Mutations in an antibody Fv designed against an AlpA family phage regulatory protein from Alkanindiges illinoisensis

Target (residues unprefixed): MQHNTLPSGANIRFMRLPEVLARYPVSRSSWWRGIKAGQYPKPYKLSANVTAWLESDIESFLQSLANQQGAGHE

Starting Fv (heavy chain H:, light chain L:, each numbered sequentially): VH: EVQLVESGGGLVQPGGSLRLSCAASGFTLYDYAIHWVRQAPGKGLEWVGAIVPYYGITNYADSVKGRFTISADTSKNTAYLQMNSLRAEDTAVYYCARLIGTSPRQPLAYWGQGTLVTVSS VL: DIQMTQSPSSLSASVGDRVTITCRASQVIDDDLAWYQQKPGKAPKLLIYAADLLKSGVPSRFSGSGSGTDFTLTISSLQPEDFATYYCQQYDSYPFTFGQGTKVEIK

Backbone model:
């Protein structure tokens, strides 16, 4: 259901890990450590063996990274 | 420093409306989801809802869905909770909170001081 | 909705005691579990997130453990400032849900 895990009403596109790392080129291990630490977007488990990221979550993360660098006071 | 300051609480009659504000400083509101959490007197914490300002995406608890609306004005670095059709069980201290990071589904690391809403005849 | 059940609801303890609070989720939440401390009249304060990561500035006597559905907050040596109410909270999926709270009182 919509209120359990996924946003409502939008075009939903999922990205698998290779596509994510093409957009944000860190190592796989750094990516997973960052997720645990709250640095990077968490995935959704689409099935027992399928883990994927909402494109909107990845885009928002990339935008916020650019914004924080531009702010300069952090 | 990251700060959140709620305002707009007060006494309101059942069926009435009230708009709460959450003024953010020390970070750009556009980059972070803002959550609302309430606590009835002497009771535990109850999540109310959230907004992701970048996309304007909102989520609400079933107890408030259809009555409450969360919005943000990024030019004022402020989020809002519009509460309509208020009921006695909506009486609570309302907190706004920011996630630890910029991604959704993260812990609530920064909290405002809260603002009291009392719904009573 | 994911139900979060804390145990115990309250406890009495002395300064120096080891205190353990448990939290159970009604379904698997991996390690998406936070612990908050709240003192009367104050906002909650994040202590631990991702089940076992200590928020910066939080004393090392606080620790968290668990994954999946069963989680524990431990205070290794209770201090006077630790008398408060503690809440667990899952952030795996919306709606975010909290445990009912555990009040830690002076014995």
């Amino acid at each position: 259901m919509q209120h359990n895990t996924l946003p409502s009403g939008a075009n939903i596109r999922f990205m698998r890990l290779p596509e994510v790392l093409a957009r944000y080129p860190v190592s796989r291990s750094s990516w997973w450590r960052g997720i645990k630490a709250g640095q990077y977007p968490k995935p959704y488990k689409l099935s027992a063996n399928v883990t994927a990221w909402l494109e909107s979550d990845i885009e928002s993360f990339l935008q916020s990274l650019a914004n924080q660098q531009g702010a300069g006071h952090e | 420093e990251v700060q959140l300051v709620e305002s707009g609480g007060g006494l309101v009659q059942p069926g009435g409306s009230l708009r709460l504000s959450c003024a953010a400083s020390g970070f750009t509101l556009y980059d972070y989801a803002i959550h609302w959490v309430r606590q009835a007197p002497g009771k535990g914490l109850e999540w109310v809802g959230a907004i992701v300002p970048y996309y304007g995406i909102t989520n609400y608890a079933d107890s408030v869905k259809g009555r409450f609306t969360i919005s943000a004005d990024t030019s004022k670095n402020t989020a809002y909770l519009q509460m309509n059709s208020l009921r006695a069980e909506d009486t609570a201290v309302y907190y706004c909170a920011r996630l630890i990071g910029t991604s959704p589904r993260q812990p609530l690391a920064y909290w405002g001081q809260g603002t009291l809403v009392t719904v009573s005849s | 909705d994911i139900q979060m059940t804390q145990s115990p609801s309250s406890l009495s303890a002395s300064v120096g005691d080891r205190v353990t609070i448990t939290c159970r989720a009604s379904q698997v939440i991996d390690d998406d579990l936070a612990w908050y401390q709240q003192k009367p009249g104050k906002a909650p304060k994040l202590l631990i997130y991702a089940a076992d990561l200590l928020k910066s500035g939080v004393p090392s006597r606080f620790s968290g453990s668990g994954s999946g559905t069963d989680f524990t907050l431990t205070i290794s040596s209770l201090q006077p400032e630790d008398f408060a109410t503690y809440y667990c909270q899952q952030y795996d999926s919306y709606p975010f849900t909290f445990g009912q709270g555990t009040k830690v009182e002076i014995k």

All structures and effects described here are computed, not measured.

Round 1. Should asparagine in place of H:Arg105 and aspartate in place of L:Ser93 be adopted, the target is predicted to be held more weakly. The CDR-H3 arginine hydrogen-bonds to the backbone of Lys42 and Pro43 and rests on Tyr44, while the serine meets Asn4 and Thr5. The variant cannot be placed reliably, but asparagine may lack the arginine's reach.

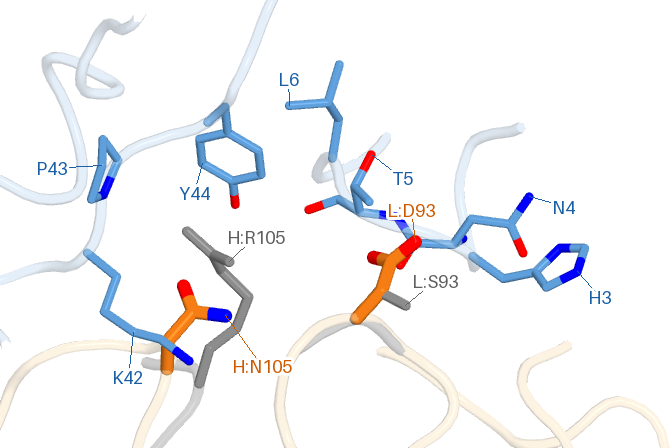
H:Arg105Asn and L:Ser93Asp overlaid on the earlier pose near Lys42 and Asn4, with old side chains gray, new ones orange and target residues blue. Here and below, any dashes link polar atoms that lie close in one sampled model; the text follows the consensus of the predictions, so the two can differ.

Round 2. Phenylalanine in place of H:Tyr54 with tyrosine in place of H:Gly101 is predicted to be unfavorable. In CDR-H2, H:Tyr54 lies against helical Ser60 and Gln63, while the glycine grazes Gly38. No clear binding mode emerges; the lost hydroxyl or the added bulk could be responsible.

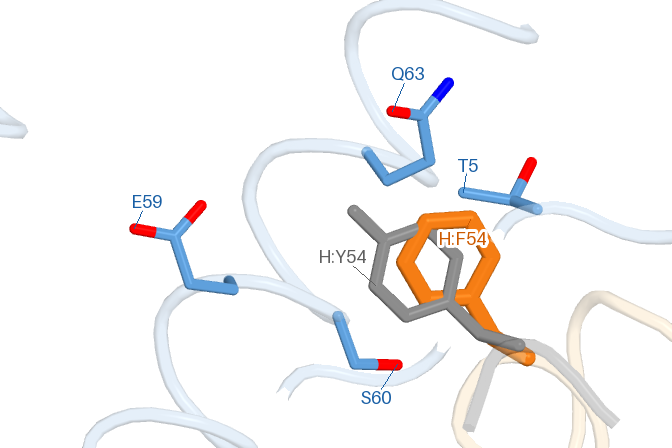
H:Tyr54Phe near Glu59, Ser60 and Gln63.

Round 3. With tyrosine in place of both H:Val52 and H:Arg105, and leucine in place of L:Tyr94, predicted binding goes down. The valine has no lasting contact and L:Tyr94 only brushes Thr5, so suspicion falls on losing the arginine, although the new contacts are unresolved.

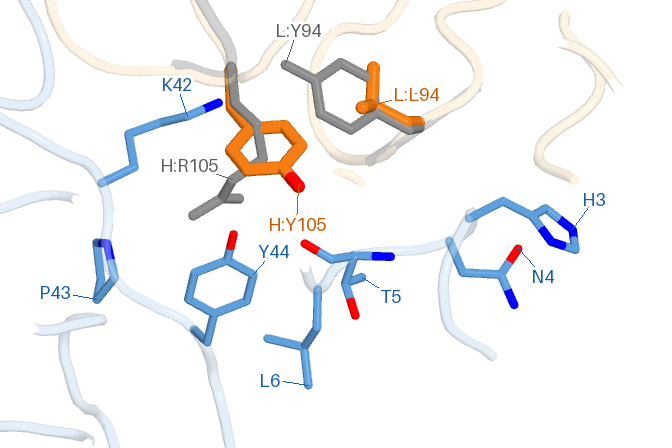
H:Arg105Tyr and L:Tyr94Leu overlaid on the earlier pose near Lys42, Tyr44 and Thr5.

Round 4. The binder bearing histidine in place of H:Gly26, phenylalanine in place of H:Ile57 and threonine in place of L:Ser93 is expected to stick less well than the working design, still the starting Fv. Only the serine has substantial contacts, with Asn4 and Thr5. The variant's placement is uncertain and the loss unexplained.

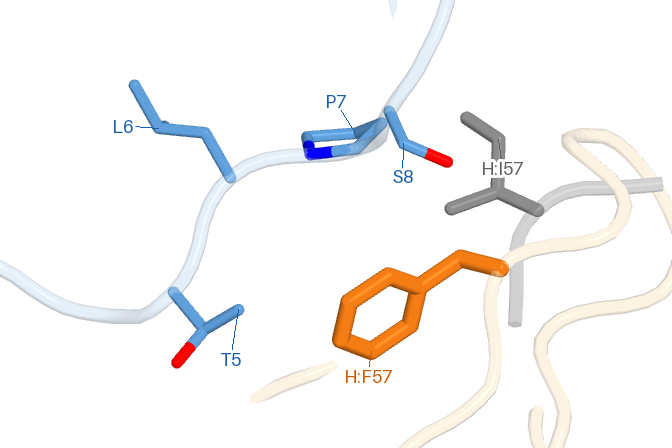
H:Ile57Phe near Pro7 and Ser8.

Round 5. Leucine in place of H:Phe27 together with tryptophan in place of H:Ser103 hurts predicted binding. The phenylalanine is away from the interface, whereas the serine sits against Pro41. An indole may not fit there, though no dependable model shows this.

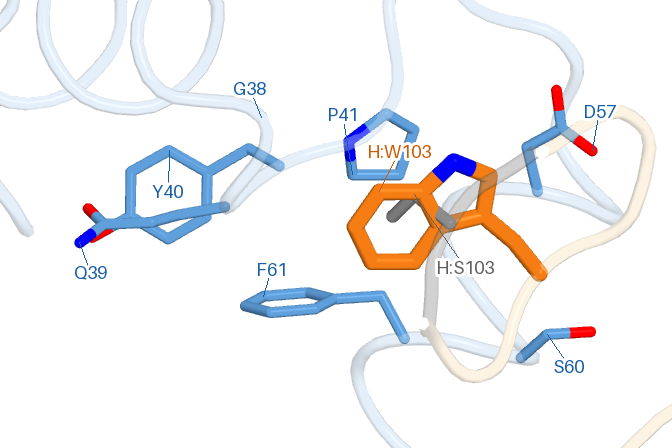
H:Ser103Trp near Tyr40, Pro41 and Phe61.

Round 6. Grafting isoleucine in place of H:Gly101 and glutamate in place of L:Asp31 onto the working design loosens its modelled grip, leaving the complex ill defined. Glutamate retains the charge that pairs with Lys36, so crowding near Gly38, as suspected in round 2, is a plausible cause.

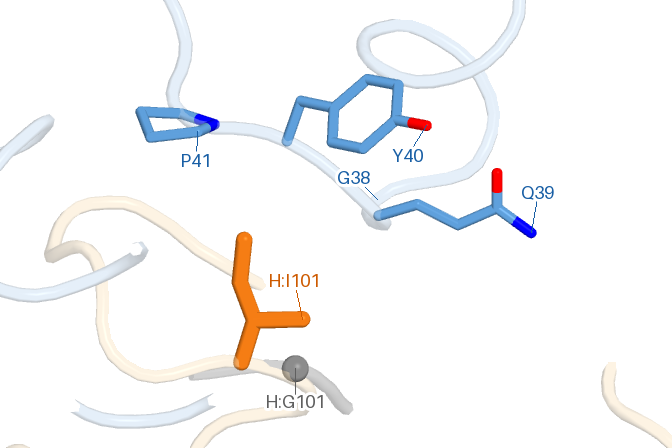
H:Gly101Ile near Gly38 and Gln39.

Round 7. Should threonine in place of H:Asp31, tyrosine in place of H:Gln106 and aspartate in place of L:Ser93 be adopted, the target is predicted to be held more tightly. The threonine keeps Ser64 but gives up Asn67. Where glutamine simply rested on Gly38, tyrosine also reaches Lys42 and hydrogen-bonds to the backbone of Ile35 and Tyr40. L:Asp93 adds hydrogen bonds to Thr5, and L:Asp92 gains a salt bridge with Lys45. The added polar pairing may explain the gain, and all three mutations enter the working design.

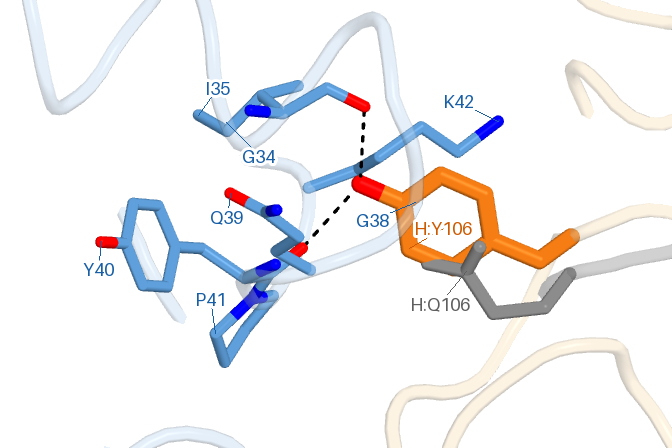
H:Gln106Tyr near Ile35, Gly38, Tyr40 and Lys42.

Round 8. Threonine in place of H:Ile100, asparagine in place of H:Arg105 and tyrosine in place of L:Asp92 are together predicted to be strongly unfavorable. The isoleucine only skims Gly38, but the aspartate's salt bridge to Lys45 and the arginine's side chain are both removed. Without a trustworthy structure, their shares cannot be separated.

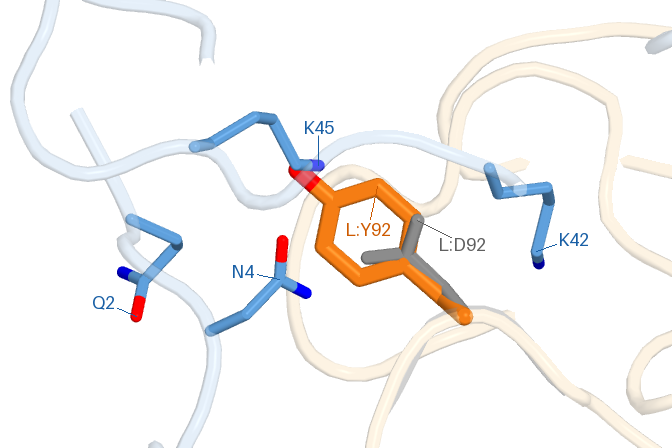
L:Asp92Tyr overlaid on the earlier pose near Asn4 and Lys45.

Round 9. With threonine in place of H:Ile100 and valine in place of framework residue L:Tyr49, predicted binding goes up. Threonine settles against Gly38 and hydrogen-bonds to its backbone, which probably suits a small polar side chain better than isoleucine. Valine preserves the contact with Ala37. H:Thr28 now meets Asn67, and H:Thr31 meets Ser60 and Gln63, although H:Pro104 leaves Asp57 and the salt bridges from L:Asp30 to Lys45 and L:Asp31 to Lys36 disappear. Both mutations are kept.

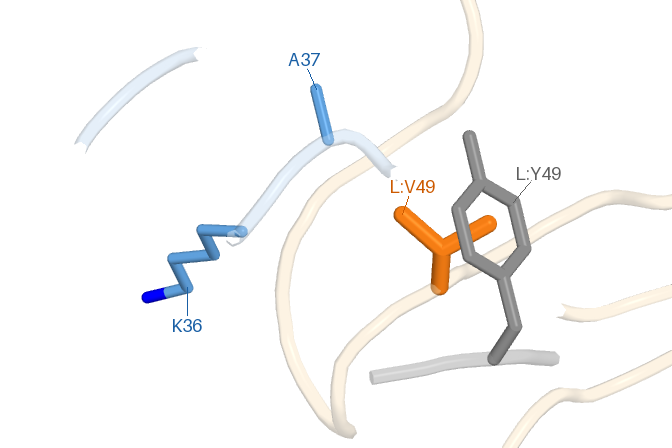
L:Tyr49Val near Lys36 and Ala37.

Round 10. The binder bearing histidine in place of H:Thr31 and tyrosine in place of L:Val49 is expected to stick far worse than the working design. Its orientation is unresolved. Tyrosine was accommodated at L:49 earlier, hinting that histidine fits poorly where threonine meets Ser60 and Gln63.

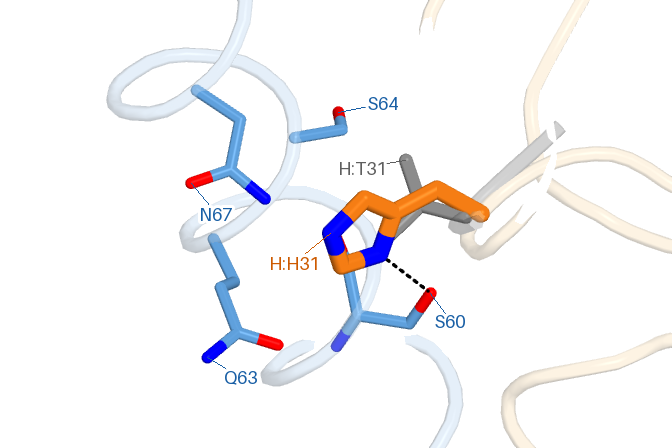
H:Thr31His near Ser60, Gln63 and Ser64.

Round 11. Serine in place of both H:Thr28 and H:Ile57, with tyrosine in place of L:Asp92, helps predicted binding, and all three are carried forward. The contact of H:28 with Asn67 lightens, H:Ser57 brushes Ser8, and H:Tyr54 gains Ser56. L:Asp92 had by now no persistent partner, so replacing it may cost less than in round 8; the tyrosine skims Met1 through Asn4. Such faint contacts do not explain the gain.

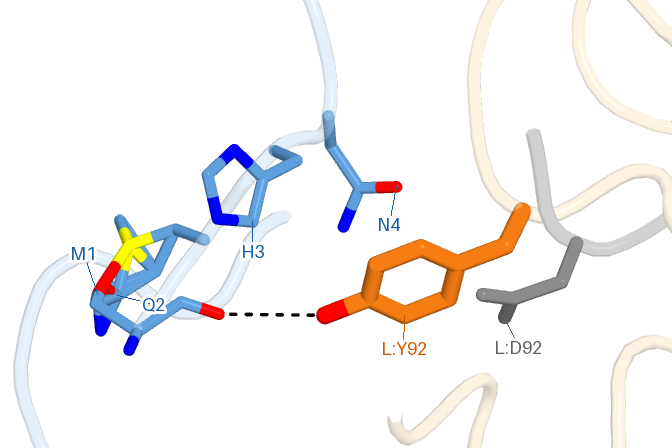
L:Asp92Tyr near Met1, Gln2, His3 and Asn4.

Round 12. Grafting leucine in place of H:Phe27 and glutamate in place of L:Tyr91 onto the working design greatly loosens its modelled grip. The tyrosine grazes Lys42, which might seem to invite an acid, yet no credible complex results. Neither old residue makes much contact, so they may instead support the binder's loops.

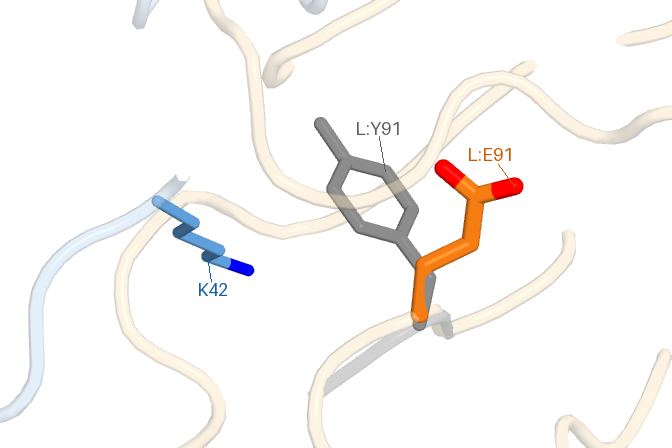
L:Tyr91Glu overlaid on the earlier pose near Lys42.

Round 13. Should leucine in place of H:Tyr54, tyrosine in place of L:Leu53 and tryptophan in place of L:Tyr91 be adopted, the target is predicted to be held more weakly. H:54 still meets Ser56 and Ser60, L:53 still meets Lys36 and Ala37, and tryptophan engages Lys42 more fully. Lys36 regains a salt bridge from L:Asp31 and a hydrogen bond from the L:Ala50 backbone, while L:Val49 loses Ala37. The contacts give no clear reason for the decline.

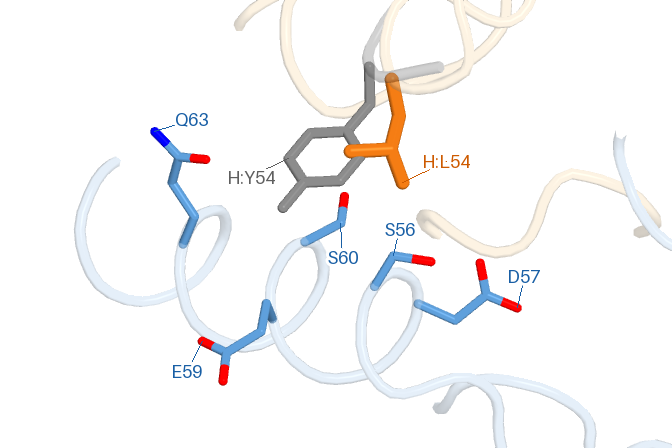
H:Tyr54Leu near Ser56 and Ser60.

Round 14. Glutamine in place of H:Tyr54, threonine in place of H:Arg105 and alanine in place of H:Tyr106 are jointly predicted to be unfavorable. Glutamine retains Ser60 but not Ser56. Threonine hydrogen-bonds to Lys42 but lacks the arginine's contact with Asn4. Alanine forfeits the hydrogen bonds to the Ile35 and Tyr40 backbone and scarcely reaches Gly38. H:Tyr55 also loses Ser56 and Asp57, and H:Ser103 loses Pro41, so the smaller side chains seem to thin the interface broadly.

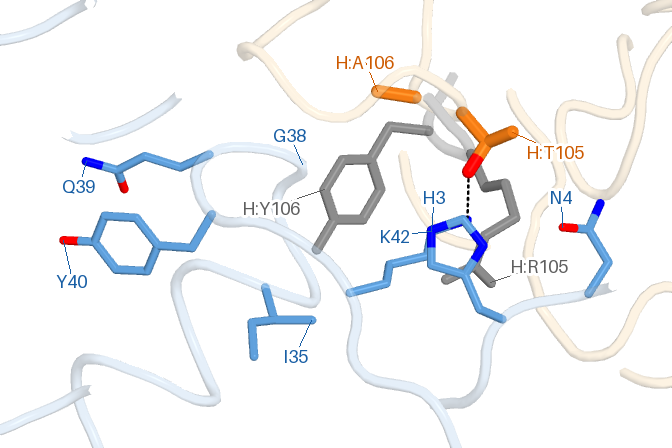
H:Arg105Thr and H:Tyr106Ala near Asn4, Gly38, Tyr40 and Lys42.

Round 15. With glutamine in place of H:Tyr106 and leucine in place of L:Tyr94, predicted binding goes up, and both are retained. The restored glutamine hydrogen-bonds to the backbone of Gly38 and Tyr40 rather than Ile35 and Tyr40, suggesting that this loop needs a hydrogen-bonding partner more than a ring. Neither residue at L:94 has a stable contact. H:Tyr54 loses Ser56 and H:Ser103 loses a hydrogen bond to Lys42, so the source of the gain is unclear.

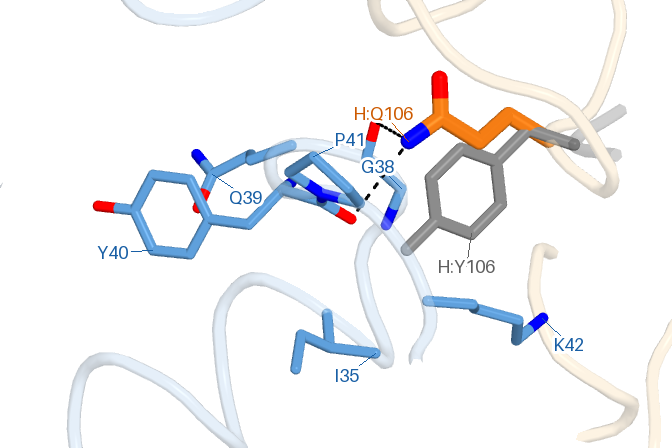
H:Tyr106Gln near Gly38 and Tyr40.

Round 16. The binder bearing leucine in place of H:Tyr54, isoleucine in place of H:Arg105 and alanine in place of L:Asp93 is expected to stick far worse than the working design. The old residues meet Glu59 and Ser60, Lys42, and His3, respectively. The variant cannot be positioned with confidence; relieving the like charge beside Lys42 apparently does not offset losing these polar side chains.

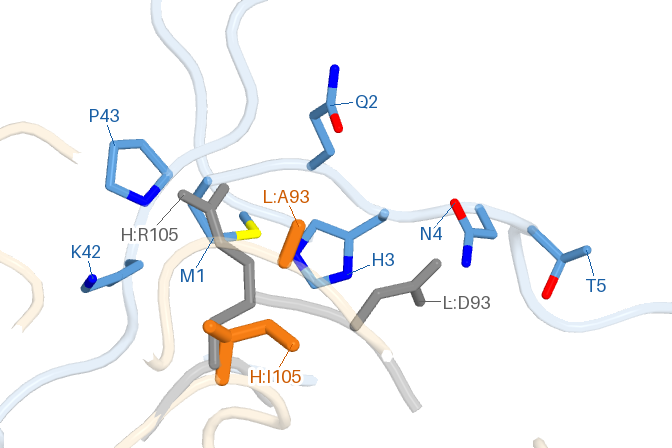
H:Arg105Ile and L:Asp93Ala near Lys42 and His3.

The best design overall is that of round 15, with a confidently modelled interface and far better predicted binding than the starting Fv: VH: EVQLVESGGGLVQPGGSLRLSCAASGFSLYTYAIHWVRQAPGKGLEWVGAIVPYYGSTNYADSVKGRFTISADTSKNTAYLQMNSLRAEDTAVYYCARLTGTSPRQPLAYWGQGTLVTVSS VL: DIQMTQSPSSLSASVGDRVTITCRASQVIDDDLAWYQQKPGKAPKLLIVAADLLKSGVPSRFSGSGSGTDFTLTISSLQPEDFATYYCQQYYDLPFTFGQGTKVEIK

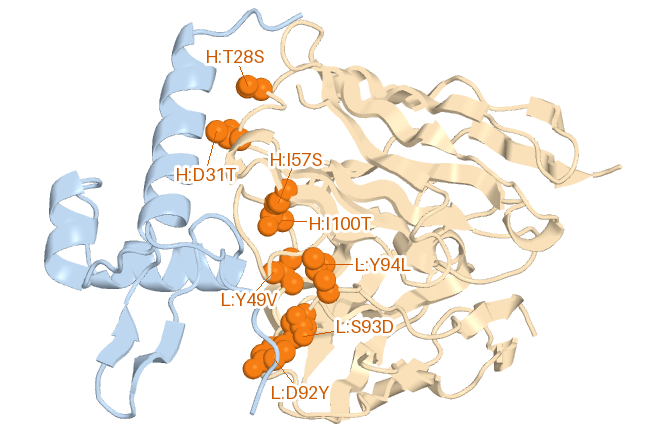
The final complex, with the target pale blue, the binder pale orange and side chains differing from the start as orange spheres.

The predictions favor a CDR-H3 that hydrogen-bonds to the backbone of the target's Gly38 to Tyr40 loop, using threonine at H:100, glycine at H:101 and glutamine at H:106, with a small serine at H:103 against Pro41. Along the helix from Ser56 to Asn67, they favor tyrosines at H:54 and H:55 and a compact threonine at H:31. The light chain supplies acids, L:Asp32 for Lys42 and L:Asp52 for Lys36, and aliphatic L:Val49 and L:Leu53 against Ala37, while L:Asp93 meets His3.

The predictions disfavor bulk at H:31, H:101 and H:103, alanine at H:106, and replacement of H:Tyr54, L:Tyr91 or H:Arg105, despite the arginine's like charge beside Lys42. Because every round combines mutations, these preferences are inferences rather than isolated effects.